# Substitutions in a minibinder for an LmrA/YxaF-like C-terminal domain

The target is the transcriptional regulator LmrA/YxaF-like C-terminal domain-containing protein from Bacillaceae.

Target sequence: MNQIIEVSGAPKGSIYYHFPGGKEEIAVEAVKHVGNEIKTMIKKELASSEDAAAAFRYHAEKIASYFDVPLSHENSGLHIGLIASETALTSEPIRQACQETYNEWQSLYKEKLLLSGFSEERSKELALLVSSMIEGAVMLSNTYGNGKPLRNIAEHFTYVFRVQ

Starting minibinder, the first template: MSESEEDEFIRNLNKADLYALLVLILFRSPDAREAYEEVKRLYERVKEHPDNPEHEENLEILEEYMEQLEEAIEEEERRQ

Here is the predicted structure of the unmutated complex.
Amino acid sequence: MNQIIEVSGAPKGSIYYHFPGGKEEIAVEAVKHVGNEIKTMIKKELASSEDAAAAFRYHAEKIASYFDVPLSHENSGLHIGLIASETALTSEPIRQACQETYNEWQSLYKEKLLLSGFSEERSKELALLVSSMIEGAVMLSNTYGNGKPLRNIAEHFTYVFRVQ
Amino acid sequence: MSESEEDEFIRNLNKADLYALLVLILFRSPDAREAYEEVKRLYERVKEHPDNPEHEENLEILEEYMEQLEEAIEEEERRQ
Repeated sequence: MNQIIEVSGAPKGSIYYHFPGGKEEIAVEAVKHVGNEIKTMIKKELASSEDAAAAFRYHAEKIASYFDVPLSHENSGLHIGLIASETALTSEPIRQACQETYNEWQSLYKEKLLLSGFSEERSKELALLVSSMIEGAVMLSNTYGNGKPLRNIAEHFTYVFRVQ
Repeated sequence: MSESEEDEFIRNLNKADLYALLVLILFRSPDAREAYEEVKRLYERVKEHPDNPEHEENLEILEEYMEQLEEAIEEEERRQ
């Protein structure tokens, strides 16, 4: 949280005063654009295999590969979860754009699981679980500066998708 | 970051990474004016690397965001 907000004591309701028709709307649009670009990559990567565990493993490994290249700038990737948490009390439109983005990505996960033979209810449950695993692993990978968290979850999708 | 590593990143900048940079600029800048200045710096860097296959699209996206930020600057500064 920036020092100006802390010093000013800005209340939760300051969204009305800070973002009327300005930078906030631009940020909402940018979040949606990132969300759409990632959605395209998800579709392509999940099509890599008819087997769900193999497809999700490939998807997680592709994300992990962004951390293999020594990037010398401060932007190693976007983390929607961080934006949602930073804006949760200050920008309802941005929080909603992040939520819609997550819902769209989870719909693609669910569609893949349905095509792989899971029931409607199980596919919805597993899509949320996969989303949680990936976003948590992205957060840790950004923090640690390497893709090990993502490769760890990739190795475990076989267990996650186990059918008795 | 070394200048050669920045140049390499810009030469390979694709649309997905560009939008991600724009989101970071918008969220970390304190107001529209500072966001505009950061986007403009990125725009000038992209102009220096016309060999990027997405060069024209990247410039168009950045120009659109600069226009929107100019409008946001006017709005924010009128309200002060």

Every structure and every outcome below is a prediction model's reading of the interface, not a laboratory measurement.

## 1. F9→Q and V23→W

What happens when F9, on the binder's helix 1, becomes a polar glutamine, while V23, on helix 2, becomes a much larger tryptophan?

Result: The mutant is less likely to bind, by the model, so the template stays. V23 sits against the target's A30, V31 and L78. W23 keeps V31 but reaches a different set, including I83, A84, T87 and C98, and the pose shifts. The binder's F27 loses the target's A27, V31 and I94 and gains E86. Q9 only grazes the target's L71 and E74. The bulk of W23 may be what displaces its neighbor F27, though the two substitutions are not separated.

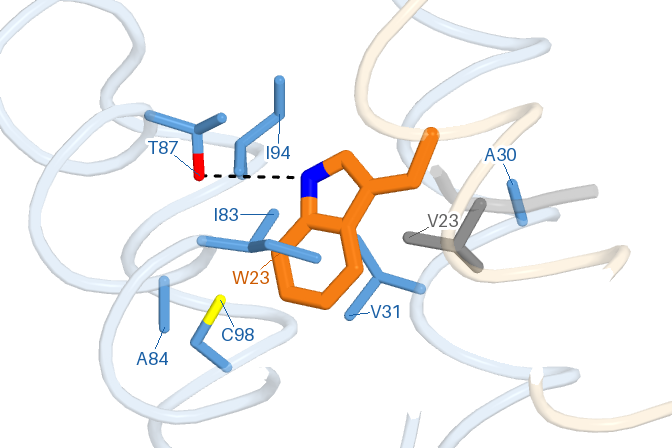
V23→W beside the target's A30, V31, I83, A84, T87, I94 and C98, with the old side chain gray, the new one orange and the target's residues blue. In every panel, a dashed line is a polar contact in that particular model; the text follows the consensus of the predictions, so the two can differ.

## 2. L69→M and E75→R

Both positions lie on helix 4. Can a flexible methionine stand in for L69, and can E75 reverse its charge to arginine?

Result: This mutant underperforms the template in silico, and the template is kept. L69 rests against the target's I26, whereas M69 makes only slight contact there. E75 touches the target's G21, and R75 finds no lasting partner. F27 also loses the target's V31, and the binder's E64 ends up near the target's E29, a pairing of like charges. The weaker hold on I26 probably contributes, but the cost of each substitution remains unknown.

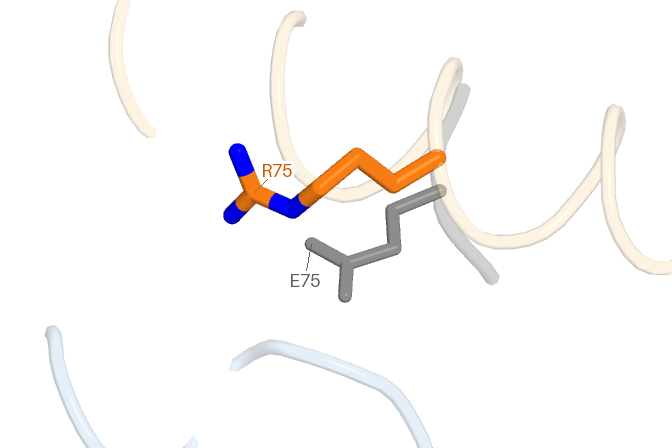
E75→R, with the old binder laid onto the new pose; no target residue is close enough to be drawn.

## 3. E6→I, D31→S and Y65→F

Here helix 1 gains a nonpolar isoleucine at position 6, the loop after helix 2 trades D31 for a neutral serine, and Y65 on helix 4 loses its hydroxyl. Does the interface notice?

Result: The model ranks the mutant below the template, which stays in place. Yet the contacts at the three sites hardly change. F65 keeps Y65's place against the target's I26 and A30, S31 grazes the target's K23 just as D31 does, and position 6 touches nothing steadily before or after. The pose shifts and F27 loses the target's V31. These contacts do not show which substitution is responsible.

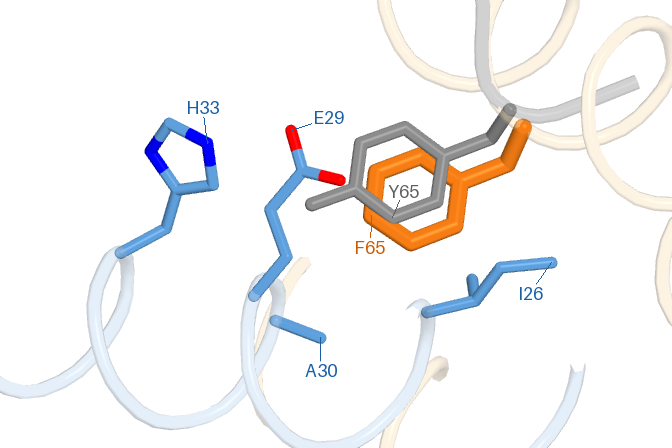
Y65→F beside the target's I26, E29, A30 and H33.

## 4. L26→Y and E75→V

L26 lies near the end of helix 2, and E75 on helix 4. What if the first becomes a large aromatic and the second a nonpolar valine?

Result: The mutant is far less likely to bind, by the model, and the template is unchanged. In the template, L26 sits against the target's I26 and A27, while its backbone hydrogen-bonds to the target's K23; E75 meets the target's G21. For the mutant, the model settles on no reliable placement, so there are no new contacts to compare. Tyrosine's larger size may not suit the space L26 fills, but E75→V changes at the same time.

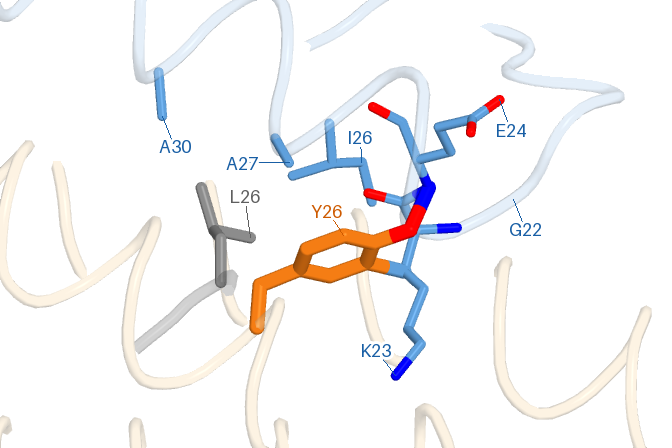
L26→Y beside the target's G22, K23, E24, I26, A27 and A30.

## 5. K15→Y, A20→Q and R79→L

Two substitutions fall on helix 2: K15 gives up its charge for an aromatic ring, and A20 grows into glutamine. The third replaces R79, near the end of helix 4, with leucine. Is extra size a fair exchange for charge?

Result: The mutant underperforms in silico, and the template carries on. K15 forms a salt bridge with the target's E37; Y15 still touches E37 but cannot make that bridge. Q20 gains firmer contact with the target's V34 and L78, which A20 only brushes, while the binder's Y19 loses V34. Position 79 has no steady contact either way. The missing charge pair is a plausible reason for the decline, not a proven one.

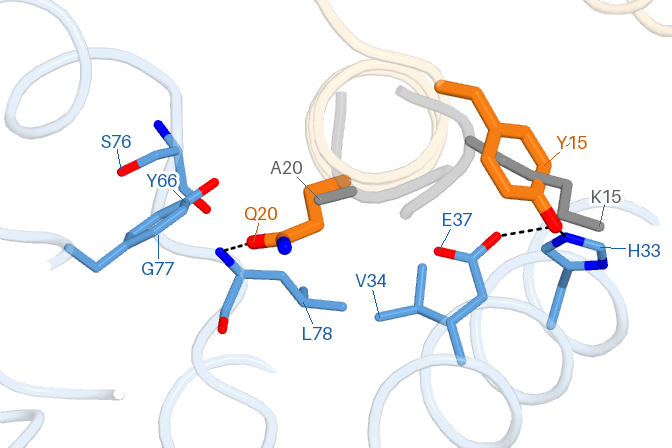
A20→Q and K15→Y beside the target's H33, V34, E37, Y66, S76, G77 and L78.

## 6. K15→N and L24→N

Now K15 becomes a short, neutral asparagine, and L24, also on helix 2, becomes asparagine too. How well does the helix cope with two such changes?

Result: The mutant falls far below the template, by the model, so the template remains. K15's salt bridge with the target's E37 disappears, and N15 touches nothing steadily. N24 gains contact with the target's L78, where L24 has no steady partner. The pose shifts: A16 leaves the target's E37, and F27 leaves A27 and V31 while gaining E86. Losing the charge at position 15 likely hurts, but L24→N may share the blame.

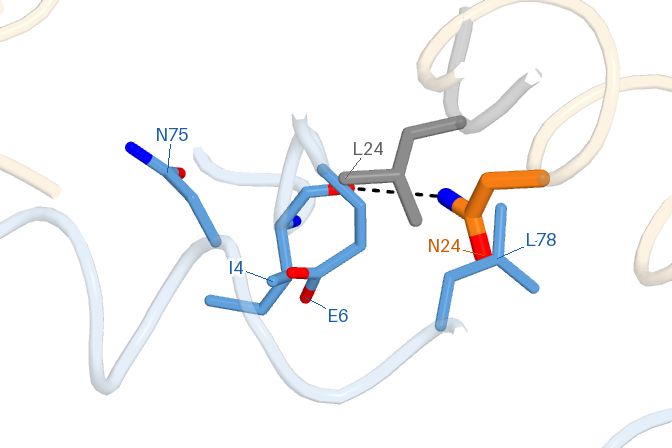
L24→N beside the target's I4, E6, N75 and L78.

## 7. Y65→K and Q68→F

One turn apart on helix 4, an aromatic residue becomes charged and a polar one becomes aromatic. Can the two positions trade character?

Result: By the model, this mutant is much less likely to bind, and the template holds. Y65 rests against the target's I26 and A30, and Q68 against I26. With both substitutions, the predicted placement is no longer trustworthy, so the new side chains' contacts cannot be read. A charged lysine is a poor chemical match for nonpolar I26 and A30, which may matter here, though Q68→F is an equally open suspect.

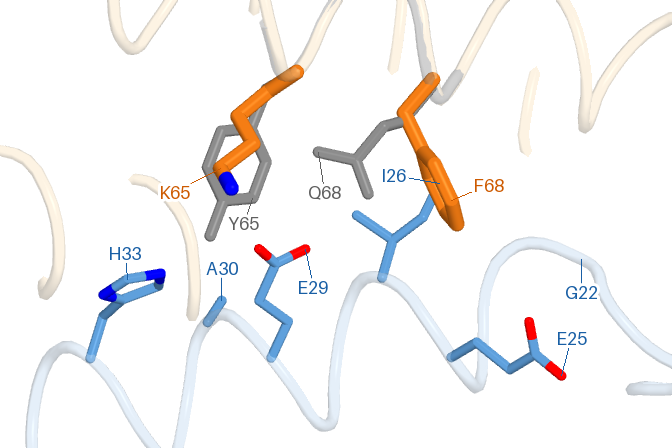
Y65→K and Q68→F, laid onto the earlier design's pose, beside the target's G22, E25, I26, E29, A30 and H33.

## 8. A35→E, Y65→N and R79→V

Helix 3 gains a negative charge at position 35, while on helix 4 Y65 shrinks to a polar asparagine and R79 becomes valine. What does the model make of the trio?

Result: It ranks the mutant far below the template, which is retained. In the template, A35 only skims the target's K23, Y65 sits against I26 and A30, and R79 has no steady contact. The mutant yields no dependable pose. Y65 is the one clear contact among the three, and polar N65 would suit its nonpolar neighbors less well, so it may be the main loss. The combination cannot confirm this.

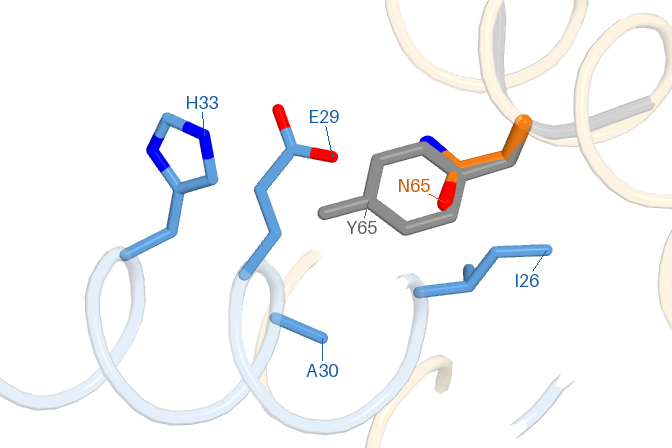
Y65→N, laid onto the earlier design's pose, beside the target's I26, E29, A30 and H33.

## 9. E5→Q and E75→Y

Two negative charges go: E5 on helix 1 becomes glutamine, and E75 on helix 4 becomes tyrosine. Does the binder need either one?

Result: The mutant performs on a par with the template in silico, and the template is not replaced. Y75 keeps E75's contact with the target's G21, and position 5 has no steady contact in either version. Still, the pose shifts, and F27 loses the target's A27, V31 and I94. Why such a loss leaves the ranking level is not clear from the contacts.

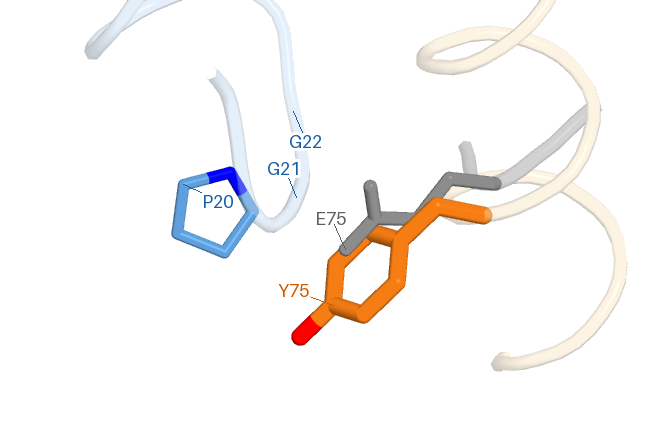
E75→Y beside the target's P20, G21 and G22.

## 10. M1→L and L69→E

At the binder's first residue, one nonpolar side chain replaces another. On helix 4, L69 becomes a charged glutamate. What follows?

Result: The mutant is far less likely to bind, by the model, so the template stands. M1 sits against the target's H73 and L69 against I26, but the mutant has no pose firm enough to show what replaces those contacts. Placing a negative charge where leucine meets nonpolar I26 is the likelier problem, since M1→L is a mild change. That remains an inference, because the two come together.

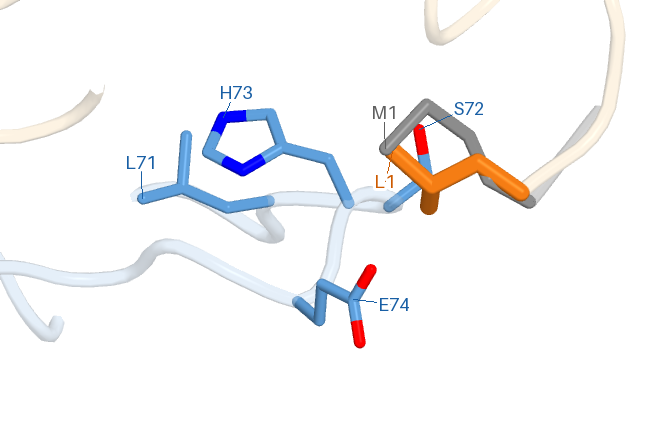
M1→L, laid onto the earlier design's pose, beside the target's L71, S72, H73 and E74.

## 11. F9→M, F27→W and E75→Q

F9 on helix 1 becomes methionine, F27 on helix 2 takes a larger aromatic ring, and E75 on helix 4 turns neutral. Is there more to gain from a wider side chain at position 27?

Result: The model sees no real difference between mutant and template, and the template is kept. F27 touches the target's A27, V31, I83, T87 and I94; W27 touches only E86 and T87. Q75 lets go of the target's G21, position 9 stays without steady contact, and the shifted pose brings M1 against the target's L71. The contacts lost outnumber those gained, so they do not explain the even result.

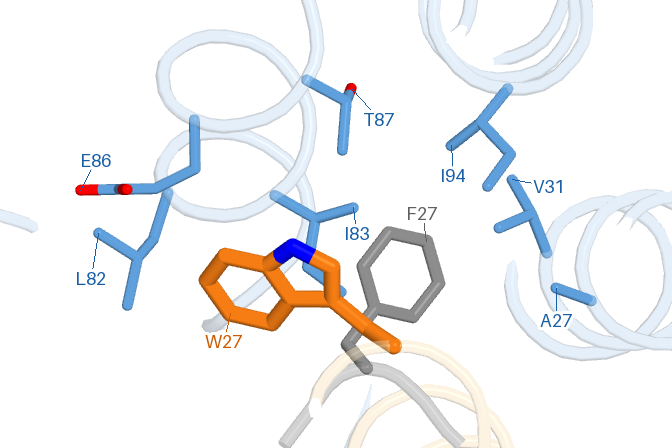
F27→W beside the target's A27, V31, L82, I83, E86, T87 and I94.

## 12. V23→A and F27→W

F27→W returns, this time with a smaller residue four positions earlier on helix 2. Does V23→A change the story?

Result: The mutant outperforms the template in silico and becomes the new template. A23 only grazes the target's A27, A30, V31 and I83, less than V23 does with A30, V31 and L78. W27 gives up the target's A27, V31 and I83 but meets E86, T87, T90, S91 and I94. As the pose shifts, the binder's F9, D17 and L21 all reach the target's L78. A smaller A23 may leave room for this new arrangement, but the gain belongs to the pair.

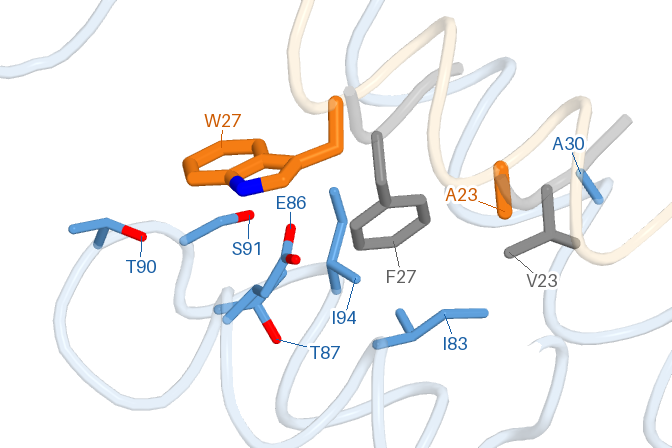
F27→W and V23→A beside the target's A30, I83, E86, T87, T90, S91 and I94.

## 13. S2→T, W27→I and A72→L

From the new template, S2 on helix 1 gains a methyl group, W27 becomes a compact isoleucine, and A72 on helix 4 grows into leucine. Is a smaller residue at 27 and a larger one at 72 a good trade?

Result: The mutant is more likely to bind, by the model, and it replaces the template. I27 keeps the target's T87 and I94 but drops E86, T90 and S91. L72 extends A72's contact with the target's G22 to F19 and K23. The pose shifts again, Q68 loses the target's I26, and position 2 has no steady contact before or after. L72's added nonpolar surface is a reasonable source of the gain, though the three substitutions are not tested apart.

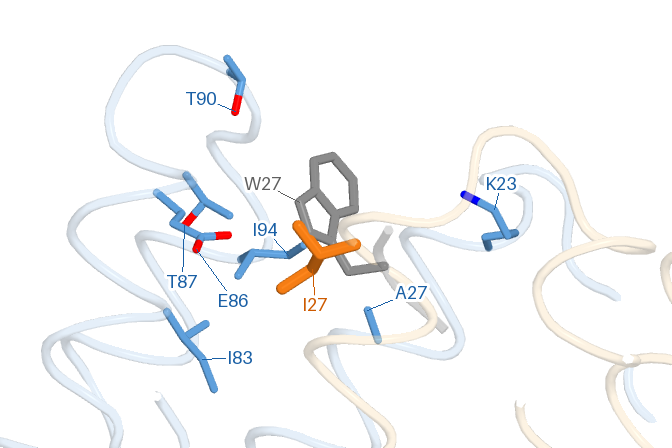
W27→I beside the target's K23, A27, I83, E86, T87, T90 and I94.

## 14. R28→I, P30→N and L69→Y

R28 at the end of helix 2 loses its charge, P30 in the following loop becomes asparagine, and L69 on helix 4 becomes a larger aromatic. Can the template absorb all three?

Result: The mutant is far less likely to bind, by the model, and the template is unchanged. R28 forms a salt bridge with the target's E86, P30 skims K23, and L69 sits against I26. No credible pose emerges for the mutant. Isoleucine carries no charge and cannot keep the bridge to E86, which may weigh heavily, but L69→Y also alters a contact residue.

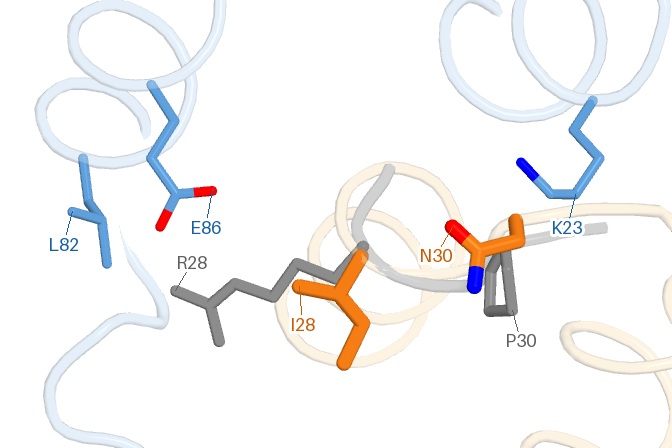
R28→I and P30→N, laid onto the earlier design's pose, beside the target's K23, L82 and E86.

## 15. A32→S, Y65→F and Q68→M

A32 on helix 3 becomes slightly polar, while Y65 and Q68 on helix 4 both become less so. Does a greasier helix 4 help?

Result: The mutant matches the template in silico, so the template stays. F65 keeps Y65's contacts with the target's I26 and A30. M68 spreads from the target's F19 to Y17 and I26 as well, and S32 grazes K23 exactly as A32 does. The preserved contacts fit a level outcome, but M68's extra reach brings no predicted advantage.

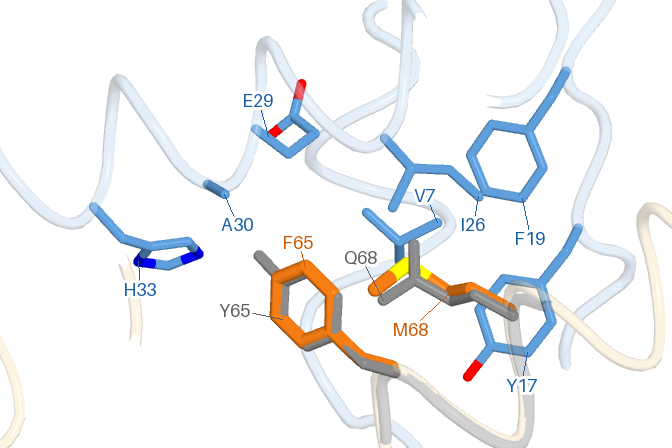
Y65→F and Q68→M beside the target's V7, Y17, F19, I26, E29, A30 and H33.

## 16. E5→L and A16→R

Helix 1 exchanges a charge for leucine at position 5, and helix 2 gains a long, positive arginine at position 16. Will the arginine find a partner?

Result: It does, yet the mutant is about as likely to bind as the template, by the model, and the template is kept. A16 touches the target's I38; R16 reaches E37, I38 and Y66. L5 merely brushes the target's P70. Meanwhile, the binder's Y19 loses the target's V34 and E37. Contacts gained at R16 may be offset by those lost at Y19.

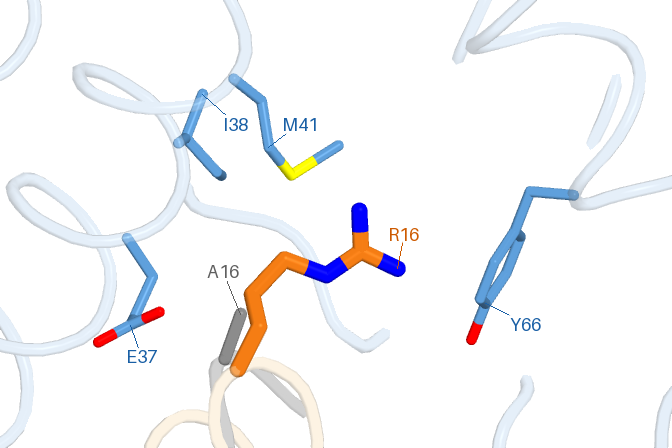
A16→R beside the target's E37, I38, M41 and Y66.

## 17. E8→D, P30→E and L69→M

E8 on helix 1 shortens by one carbon, loop residue P30 becomes a negative glutamate, and L69→M appears again on helix 4. Do these gentler changes add up to anything?

Result: The mutant and the template come out level in silico, and the template is not replaced. D8 loses a faint touch on the target's V69, E30 skims P20 and K23 where P30 skims K23 alone, and M69 again has only a weak hold on I26. The binder's S29 gains a hydrogen bond to the target's K23. That gain may balance the looser fit at I26.

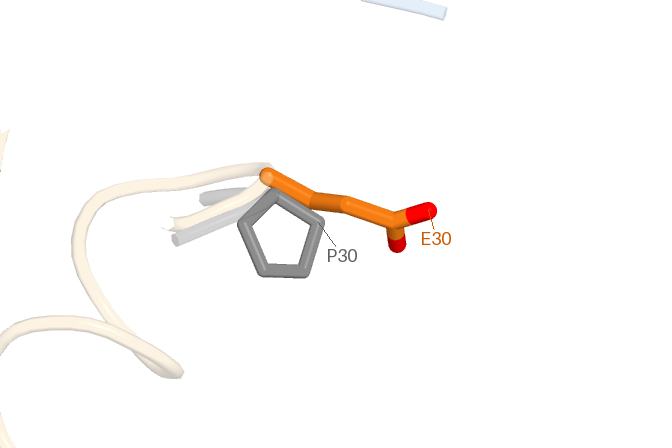
P30→E; no target residue is close enough to be drawn.

## The best design and what this target wants

The best design is the mutant from section 13, carrying S2→T, V23→A, F27→I and A72→L relative to the start. The model ranks it far above the starting design.

Final sequence: MTESEEDEFIRNLNKADLYALLALILIRSPDAREAYEEVKRLYERVKEHPDNPEHEENLEILEEYMEQLEELIEEEERRQ

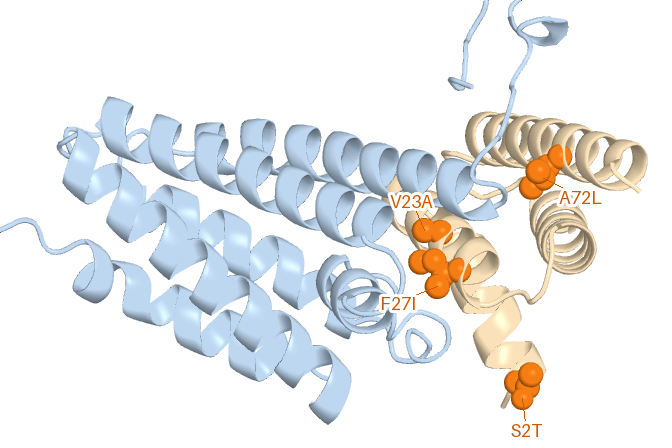
The whole final complex, with the target pale blue, the binder pale orange, and the side chains that differ from the start shown as orange spheres.

The predictions favor a binder that meets this target with two helices. On helix 4, nonpolar or aromatic side chains suit the target's I26, A30, F19 and G22. Position 65 keeps its contacts as Y or F, while both mutants with a polar or charged residue there lose a reliable pose. L69 is the safest choice seen at its position: M loosens the contact with I26, and the mutants carrying E or Y fail badly. L72 belongs to the best design, though its own share of the gain is untested. E75 tolerates Y or Q in some combinations, while the mutants with R or V fare worse.

On helix 2, a positive charge at position 15 suits the target's E37, and both mutants lacking it decline. R28 pairs with the target's E86, and its one replacement comes in a failed mutant. L26 lies against the target's I26 and A27, and the only mutant that enlarges it also fails. A small residue at 23 goes with improvement and a bulky W with decline, while 27 accepts W or I in improved mutants, facing the target's T87 and I94.

What to avoid, then, is charge against the target's I26, loss of the charges that pair with E37 and E86, and added bulk at 23 or 26. Because every mutant combines substitutions, these are leanings, best tested one change at a time.